Interviewer: What is the target, and where is the site?

Designer: It is a bacterial 8-oxo-dGTP diphosphatase. The site is a largely helical patch near its C-terminus, and the binder is a nanobody.

Interviewer: The target reads: MIHVSAAIIKKETGEILICQRGAGGVCEYLWEFPGGKLEPGETSEECLLRECREELGIEIMVQELFAQTTYAYPEITIAFSFFRAKLIQGEPKAEVHESIKWVLPVELKFYEFCPADVAVVERLLVNQ

The starting nanobody reads: EVQLVESGGGLVQAGGSLRLSCVASGINSGLKWAAWYRQPPGNERDWVATIINGLTLYADSVKGRFTVSRDNAKNTLYLQMNSLEPEDTATYYCWDVMTLIWGQGTLVTVSS

A model of the two together, with the target as the first chain:
Amino acid sequence: MIHVSAAIIKKETGEILICQRGAGGVCEYLWEFPGGKLEPGETSEECLLRECREELGIEIMVQELFAQTTYAYPEITIAFSFFRAKLIQGEPKAEVHESIKWVLPVELKFYEFCPADVAVVERLLVNQ
Amino acid sequence: EVQLVESGGGLVQAGGSLRLSCVASGINSGLKWAAWYRQPPGNERDWVATIINGLTLYADSVKGRFTVSRDNAKNTLYLQMNSLEPEDTATYYCWDVMTLIWGQGTLVTVSS
Repeated sequence: MIHVSAAIIKKETGEILICQRGAGGVCEYLWEFPGGKLEPGETSEECLLRECREELGIEIMVQELFAQTTYAYPEITIAFSFFRAKLIQGEPKAEVHESIKWVLPVELKFYEFCPADVAVVERLLVNQ
Repeated sequence: EVQLVESGGGLVQAGGSLRLSCVASGINSGLKWAAWYRQPPGNERDWVATIINGLTLYADSVKGRFTVSRDNAKNTLYLQMNSLEPEDTATYYCWDVMTLIWGQGTLVTVSS
């Protein structure tokens, strides 16, 4: 089983960052919350800080755990931990992703998400 | 105006089965992204199952026992509940995610 951490990053306007996966892979062109696989010895917070710097060029403050989900892909099961986070510094860049967007929580329903992210999107919509 | 009406709830013995229905009116193609939630007596509303564009997702507590499905022609969402347990006792709610509209709920009571 692989462990992945993802961040629900909110900026001052209340908008949440979502990222579109590029070509290839299981969730080609679907949307997701940014994050990545934990490296050996890494905490979820350390993983999210590293991934956001490397993939987006931003600094975040990791907050509380929001949701945990498990998704079984054909060859592997992935355990996801989703954390709330705040943008501290920087402007995200789509150097790794096909696209990135800041959206209000209510707007999330207009995007097609990877299956692992769907339940998280729903929880965000329930609290609107 | 969008309205969701659940039906099919009732009293059933543990190990039994029920099928819930949720009929949407006032929209042309409702329930494309829809969910079942349940509220046990005295507790908060909990997620049960979701369907979106043919993808189905389930809470761990109901996996393998419950099946969500949708009939596009009838604009109806179903929840097939098998191997029911007393812990499944709750009011079950249908939710259309696109419109954020909830149904009024249907009570399911599972006796031991």

How should I interpret the comparisons?

Designer: Every structure and binding effect here is computed, not measured. Each design is compared with its parent, the best so far. Numbering is sequential along each chain, with no antibody scheme.

Interviewer: Is W95K an upgrade over the parent?

Designer: No, it's predicted to be a large downgrade. The binder's Trp95, in CDR3, rests against the target's Leu125 and Val126. With lysine, no reliable complex emerges, probably because a flexible, charged chain covers those hydrophobic residues poorly.

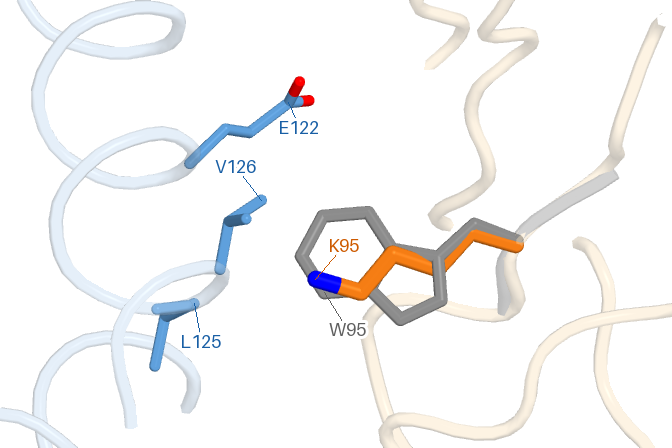
W95K overlaid on the parent's pose, with the old side chain gray, the new one orange, and target Glu122, Leu125 and Val126 blue. The close-ups each come from a single predicted structure, whose polar contacts are dashed; the text follows the consensus of the predictions, so the two can differ.

Interviewer: How does L100F alter recognition of the target?

Designer: Predicted recognition worsens sharply. Leu100 in CDR3 only grazes the target's Val106, Lys109 and Leu125. Phenylalanine leaves the binder's placement uncertain, so there may be no room for a rigid ring.

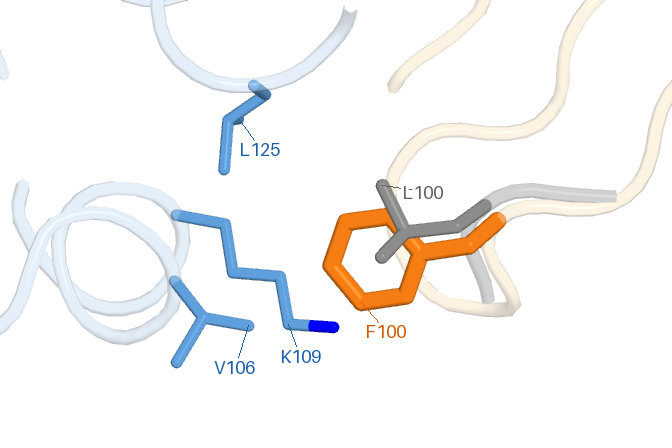
L100F overlaid on the parent's pose, beside target Val106, Lys109 and Leu125.

Interviewer: Does T50Q sacrifice binding strength?

Designer: Yes, much of the predicted strength goes. Thr50 in CDR2 sits against the target's Glu122 and hydrogen-bonds to it. Glutamine gives no dependable arrangement; it can donate hydrogen bonds too, but may be too long here.

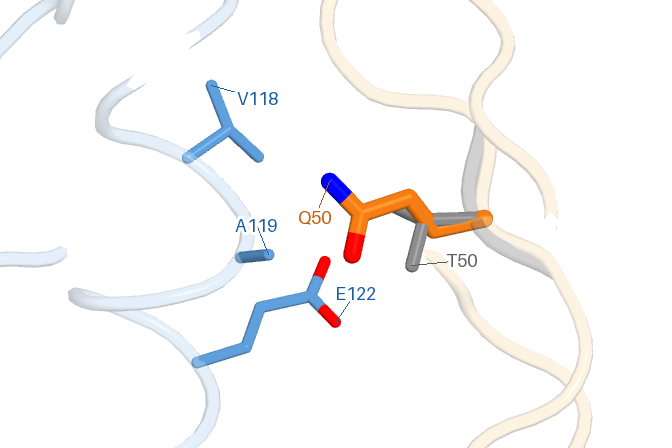
T50Q overlaid on the parent's pose, beside target Val118, Ala119 and Glu122.

Interviewer: Does L57K help or hurt?

Designer: It hurts badly in the prediction. Leu57 in CDR2 makes a nonpolar contact with the target's Val118. The lysine design has no trustworthy fit, perhaps because a charge suits that surface poorly.

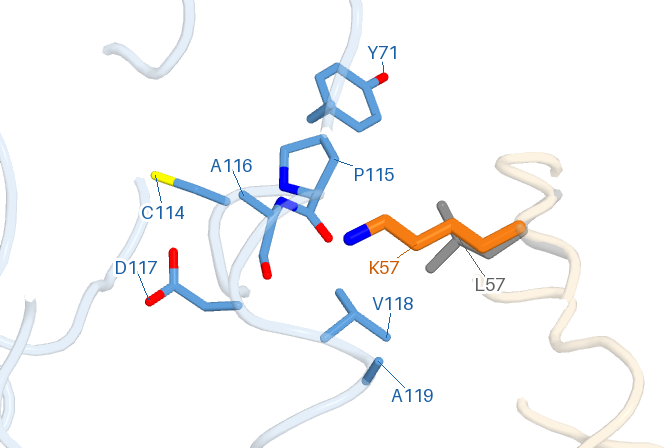
L57K overlaid on the parent's pose, near target residues including Tyr71, Pro115 and Val118.

Interviewer: Is L55K an upgrade?

Designer: No, it's a steep computed downgrade. Leu55 in CDR2 leans on the target's Pro115, whose ring offers nothing to balance a charge. That could be why the lysine design finds no convincing position.

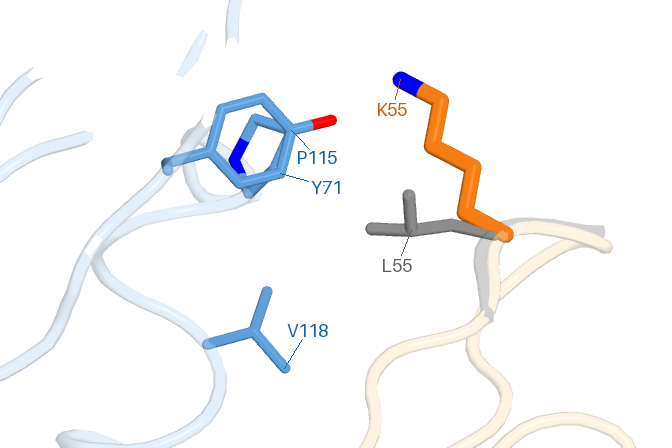
L55K overlaid on the parent's pose, beside target Tyr71, Pro115 and Val118.

Interviewer: What does L57Y do to recognition?

Designer: Modelled recognition becomes far worse. The parent's Leu57 touches the target's Val118, whereas this design cannot be placed reliably. The contacts don't explain why.

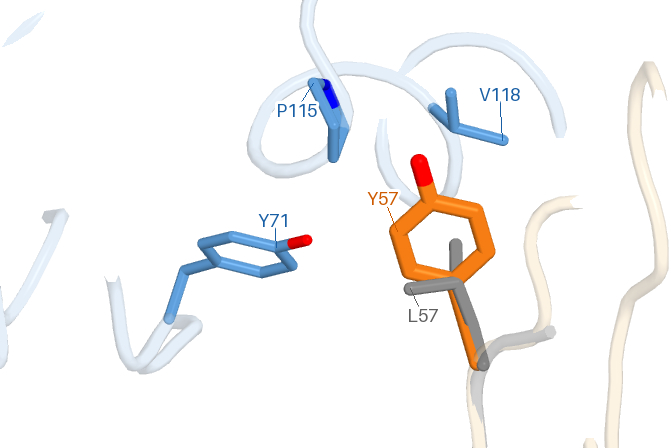
L57Y overlaid on the parent's pose, beside target Tyr71, Pro115 and Val118.

Interviewer: Does L55A cost any strength?

Designer: No, predicted strength is about the same. Alanine loses leucine's contact with the target's Pro115, while the binder's Met98 and Leu100 gain contacts with target Lys109 and Leu125, respectively. These may compensate, and the result suggests that lysine's trouble here went beyond losing leucine. The starting design remains the parent.

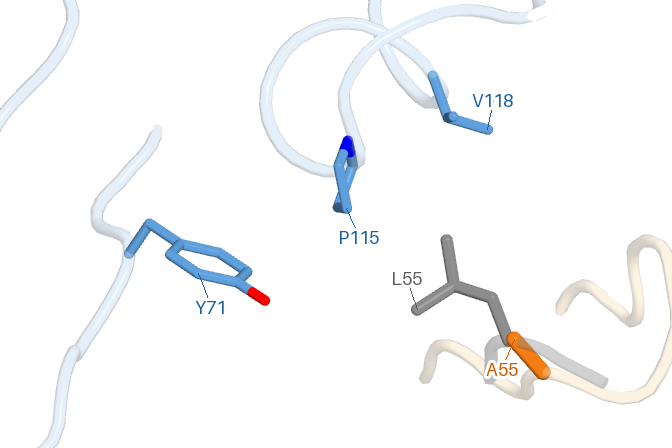
L55A beside target Tyr71, Pro115 and Val118.

Interviewer: Does V97L help or hurt?

Designer: It's expected to hurt greatly. Val97 in CDR3 lightly brushes the target's Lys109, Glu122 and Leu125. With leucine the complex is doubtful, which suggests little space for a longer side chain.

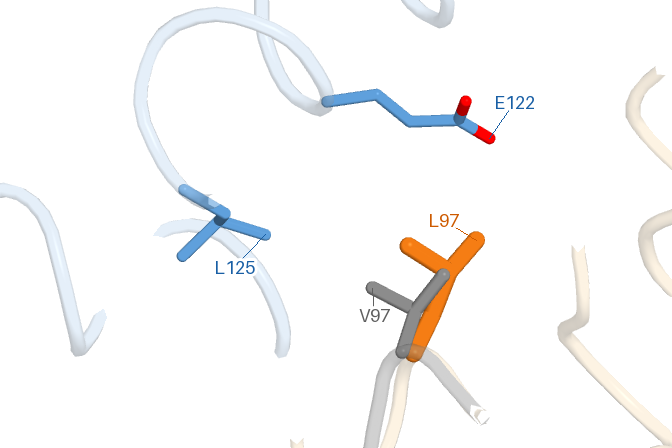
V97L overlaid on the parent's pose, beside target Glu122 and Leu125.

Interviewer: Is G54D an upgrade?

Designer: No, it's a predicted sideways move. Neither glycine nor aspartate at this CDR2 position keeps a consistent contact with the target, so the charge probably faces solvent. The replacement isn't kept.

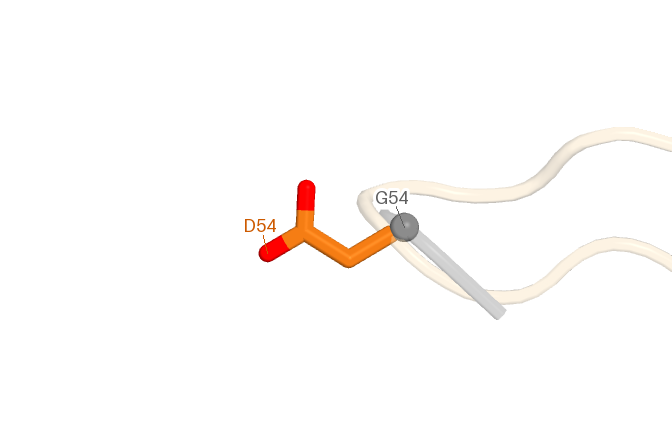
G54D, with no target residue close enough to be drawn.

Interviewer: How does N53E alter recognition?

Designer: It worsens markedly in the model. Asn53 in CDR2 just reaches the target's Glu112, and with glutamate no clear binding mode appears. Repulsion between two negative charges is a plausible cause.

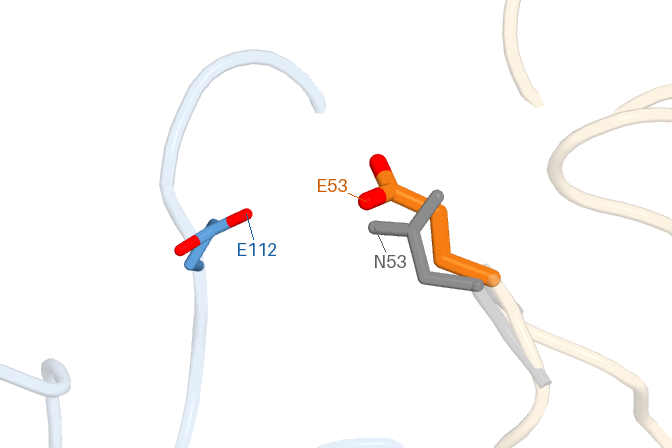
N53E overlaid on the parent's pose, beside target Glu112.

Interviewer: Does T50K sacrifice strength?

Designer: Yes, the predicted loss is large. Lysine could in principle replace threonine's hydrogen bond to the target's Glu122 with a salt bridge, yet no credible complex results. As with glutamine, fit seems to matter more than having a suitable polar group.

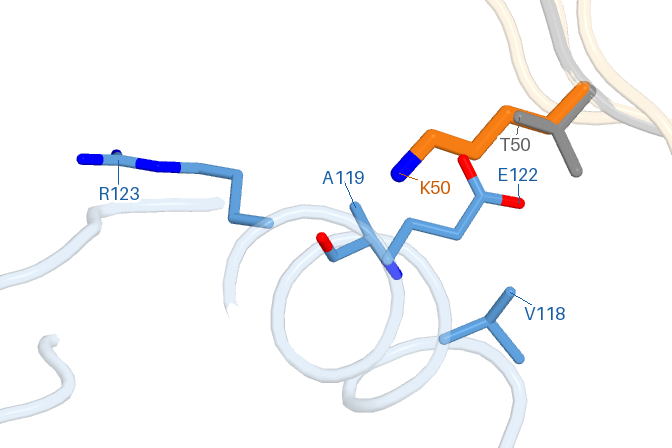
T50K overlaid on the parent's pose, beside target Val118, Ala119, Glu122 and Arg123.

Interviewer: Does W33Y help or hurt?

Designer: It hurts predicted binding severely. Trp33 in CDR1 lies against the target's Lys109, Val118, Val121 and Glu122, and hydrogen-bonds to that glutamate. Tyrosine leaves the docking unresolved; its smaller ring presumably cannot supply both the coverage and the bond.

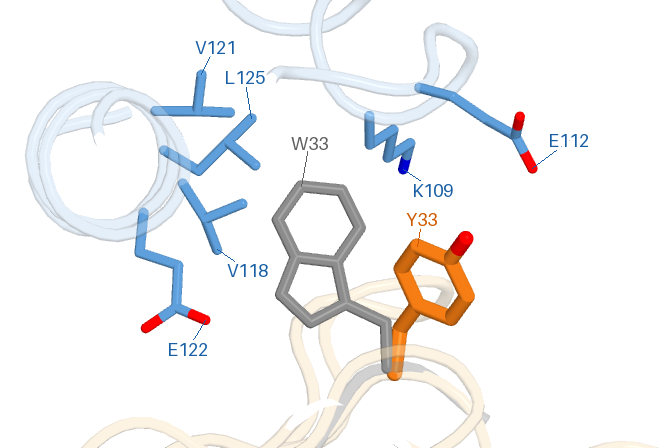
W33Y overlaid on the parent's pose, near target residues including Lys109, Val118, Val121 and Glu122.

Interviewer: Is I52Y an upgrade?

Designer: Yes, it's a predicted upgrade. Ile52 in CDR2 hardly reaches the target's Val118. Tyrosine rests against it and hydrogen-bonds to the backbone of target Phe113, while the binder's Met98 gains contact with target Lys109. The ring likely fills space while carrying its hydroxyl to the backbone. This design becomes the parent.

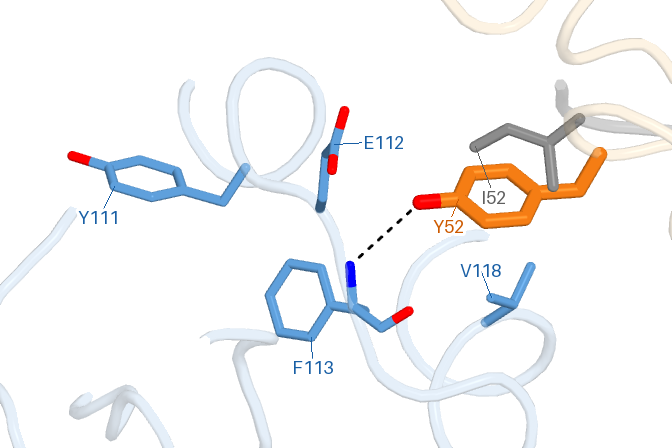
I52Y beside target Tyr111, Glu112, Phe113 and Val118.

Interviewer: How does L57Y alter recognition in this parent?

Designer: Predicted recognition improves. Tyrosine keeps leucine's contact with the target's Val118, also meets target Pro115, and hydrogen-bonds to that proline's backbone, although the binder's Trp33 loses its hydrogen bond to target Glu122. Only I52Y separates this from the earlier L57Y design, so the benefit depends on that replacement, which may steady CDR2. The parent is now I52Y+L57Y.

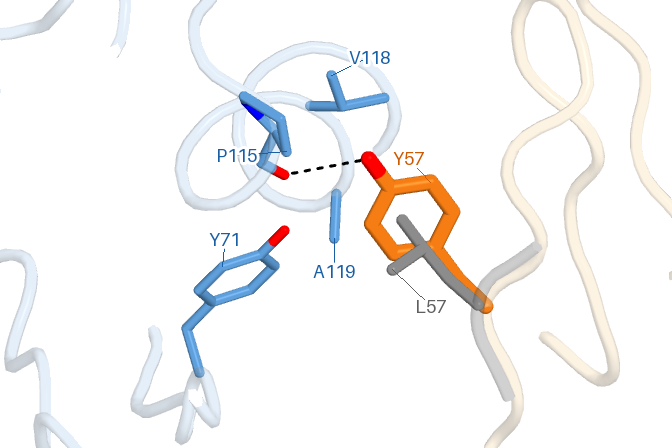
L57Y beside target Tyr71, Pro115, Val118 and Ala119.

Interviewer: Does Y52L sacrifice strength?

Designer: Yes, computed strength falls steeply. The binder's Tyr52 touches the target's Val118 and bonds to the backbone of target Phe113. Leucine has neither ring nor hydroxyl, which probably explains why this design has no reliable placement.

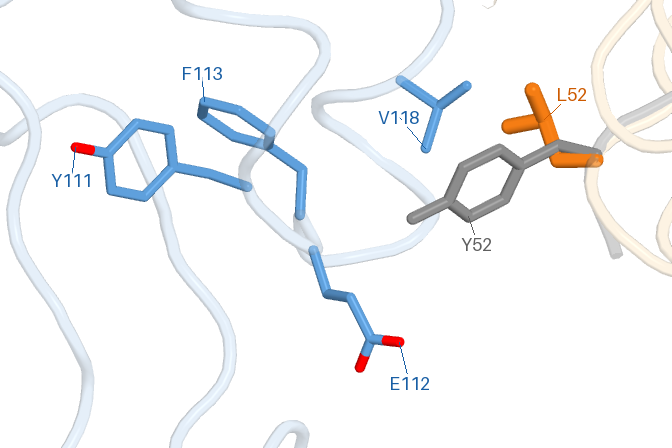
Y52L overlaid on the parent's pose, beside target Tyr111, Glu112, Phe113 and Val118.

Interviewer: Does V97A help or hurt?

Designer: It helps, by the prediction. In this parent, Val97 presses on the target's Glu122, whereas alanine only skims target Lys109 and Leu125. The binder's Trp33 and framework Tyr37 both gain hydrogen bonds to that glutamate, and its Leu100 settles against target Leu125, though Trp33 loses contact with target Val118. A smaller side chain seems to give the glutamate room to meet polar partners. V97A joins the parent.

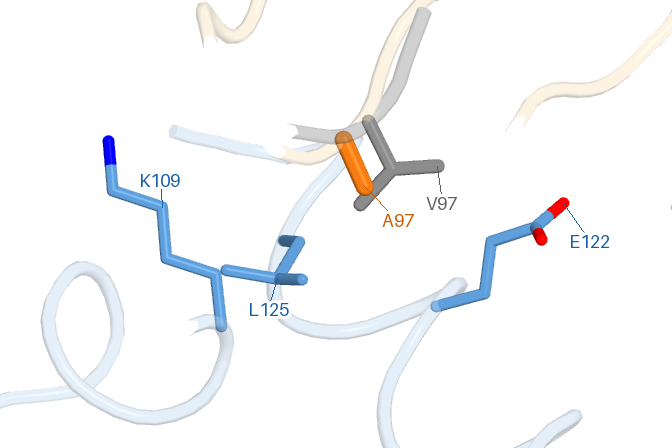
V97A beside target Lys109, Glu122 and Leu125.

Interviewer: Is T50A an upgrade?

Designer: No, it's a large modelled downgrade. Alanine removes the hydroxyl through which the binder's Thr50 bonds to the target's Glu122, and the complex becomes uncertain. Taken with glutamine and lysine, this suggests the position needs both compactness and a hydrogen-bond donor.

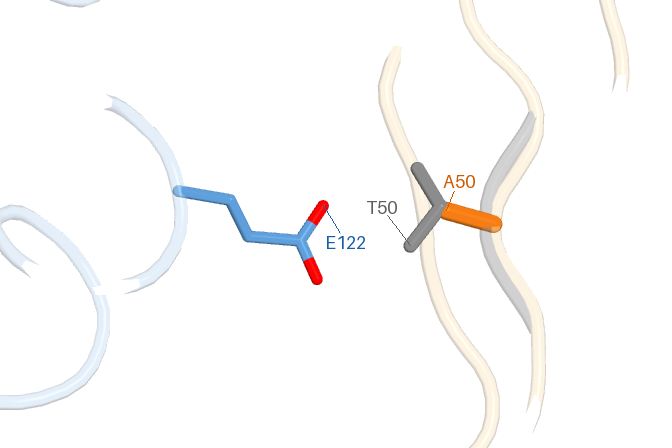
T50A overlaid on the parent's pose, beside target Glu122.

Interviewer: Which design is best overall?

Designer: I52Y+L57Y+V97A, which is predicted to bind far better than the start and has a confidently modelled interface. Its sequence is: EVQLVESGGGLVQAGGSLRLSCVASGINSGLKWAAWYRQPPGNERDWVATIYNGLTYYADSVKGRFTVSRDNAKNTLYLQMNSLEPEDTATYYCWDAMTLIWGQGTLVTVSS

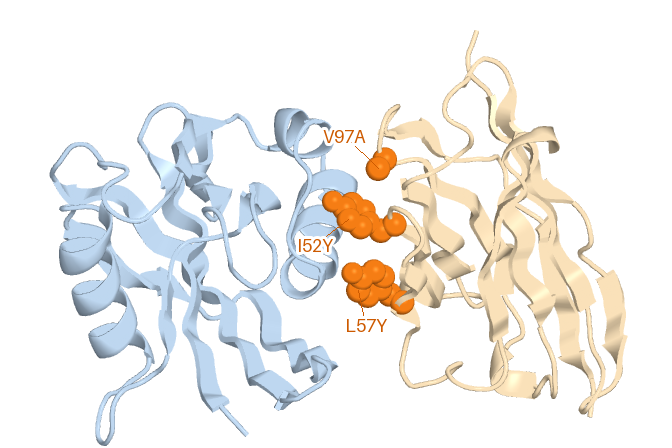
The whole final complex, with the target pale blue, the binder pale orange and the I52Y+L57Y+V97A side chains as orange spheres.

Interviewer: What does this target want from a binder?

Designer: The predictions favor hydrogen-bond donors around the target's Glu122, supplied by the binder's Trp33, Tyr37 and compact Thr50, with a small alanine at binder position 97 apparently leaving them room.

Around that polar centre, they favor hydrophobic cover. The binder's Trp95, Leu100 and framework Trp102 together cover the target's Leu125 and Val126. In CDR3, Met98 lies against target Lys109 and Phe110, and its backbone bonds to that lysine. In CDR2, tyrosines at 52 and 57 share the target's Val118 and bond to the backbone at target Phe113 and Pro115, with Tyr57 favored only alongside Tyr52.

Binder position 54 tolerates aspartate, and 55 tolerates alanine. The predictions argue against lysine at binder positions 50, 55, 57 or 95, glutamate at 53, extra bulk at 97 or 100, and giving up Trp33, Thr50 or Tyr52.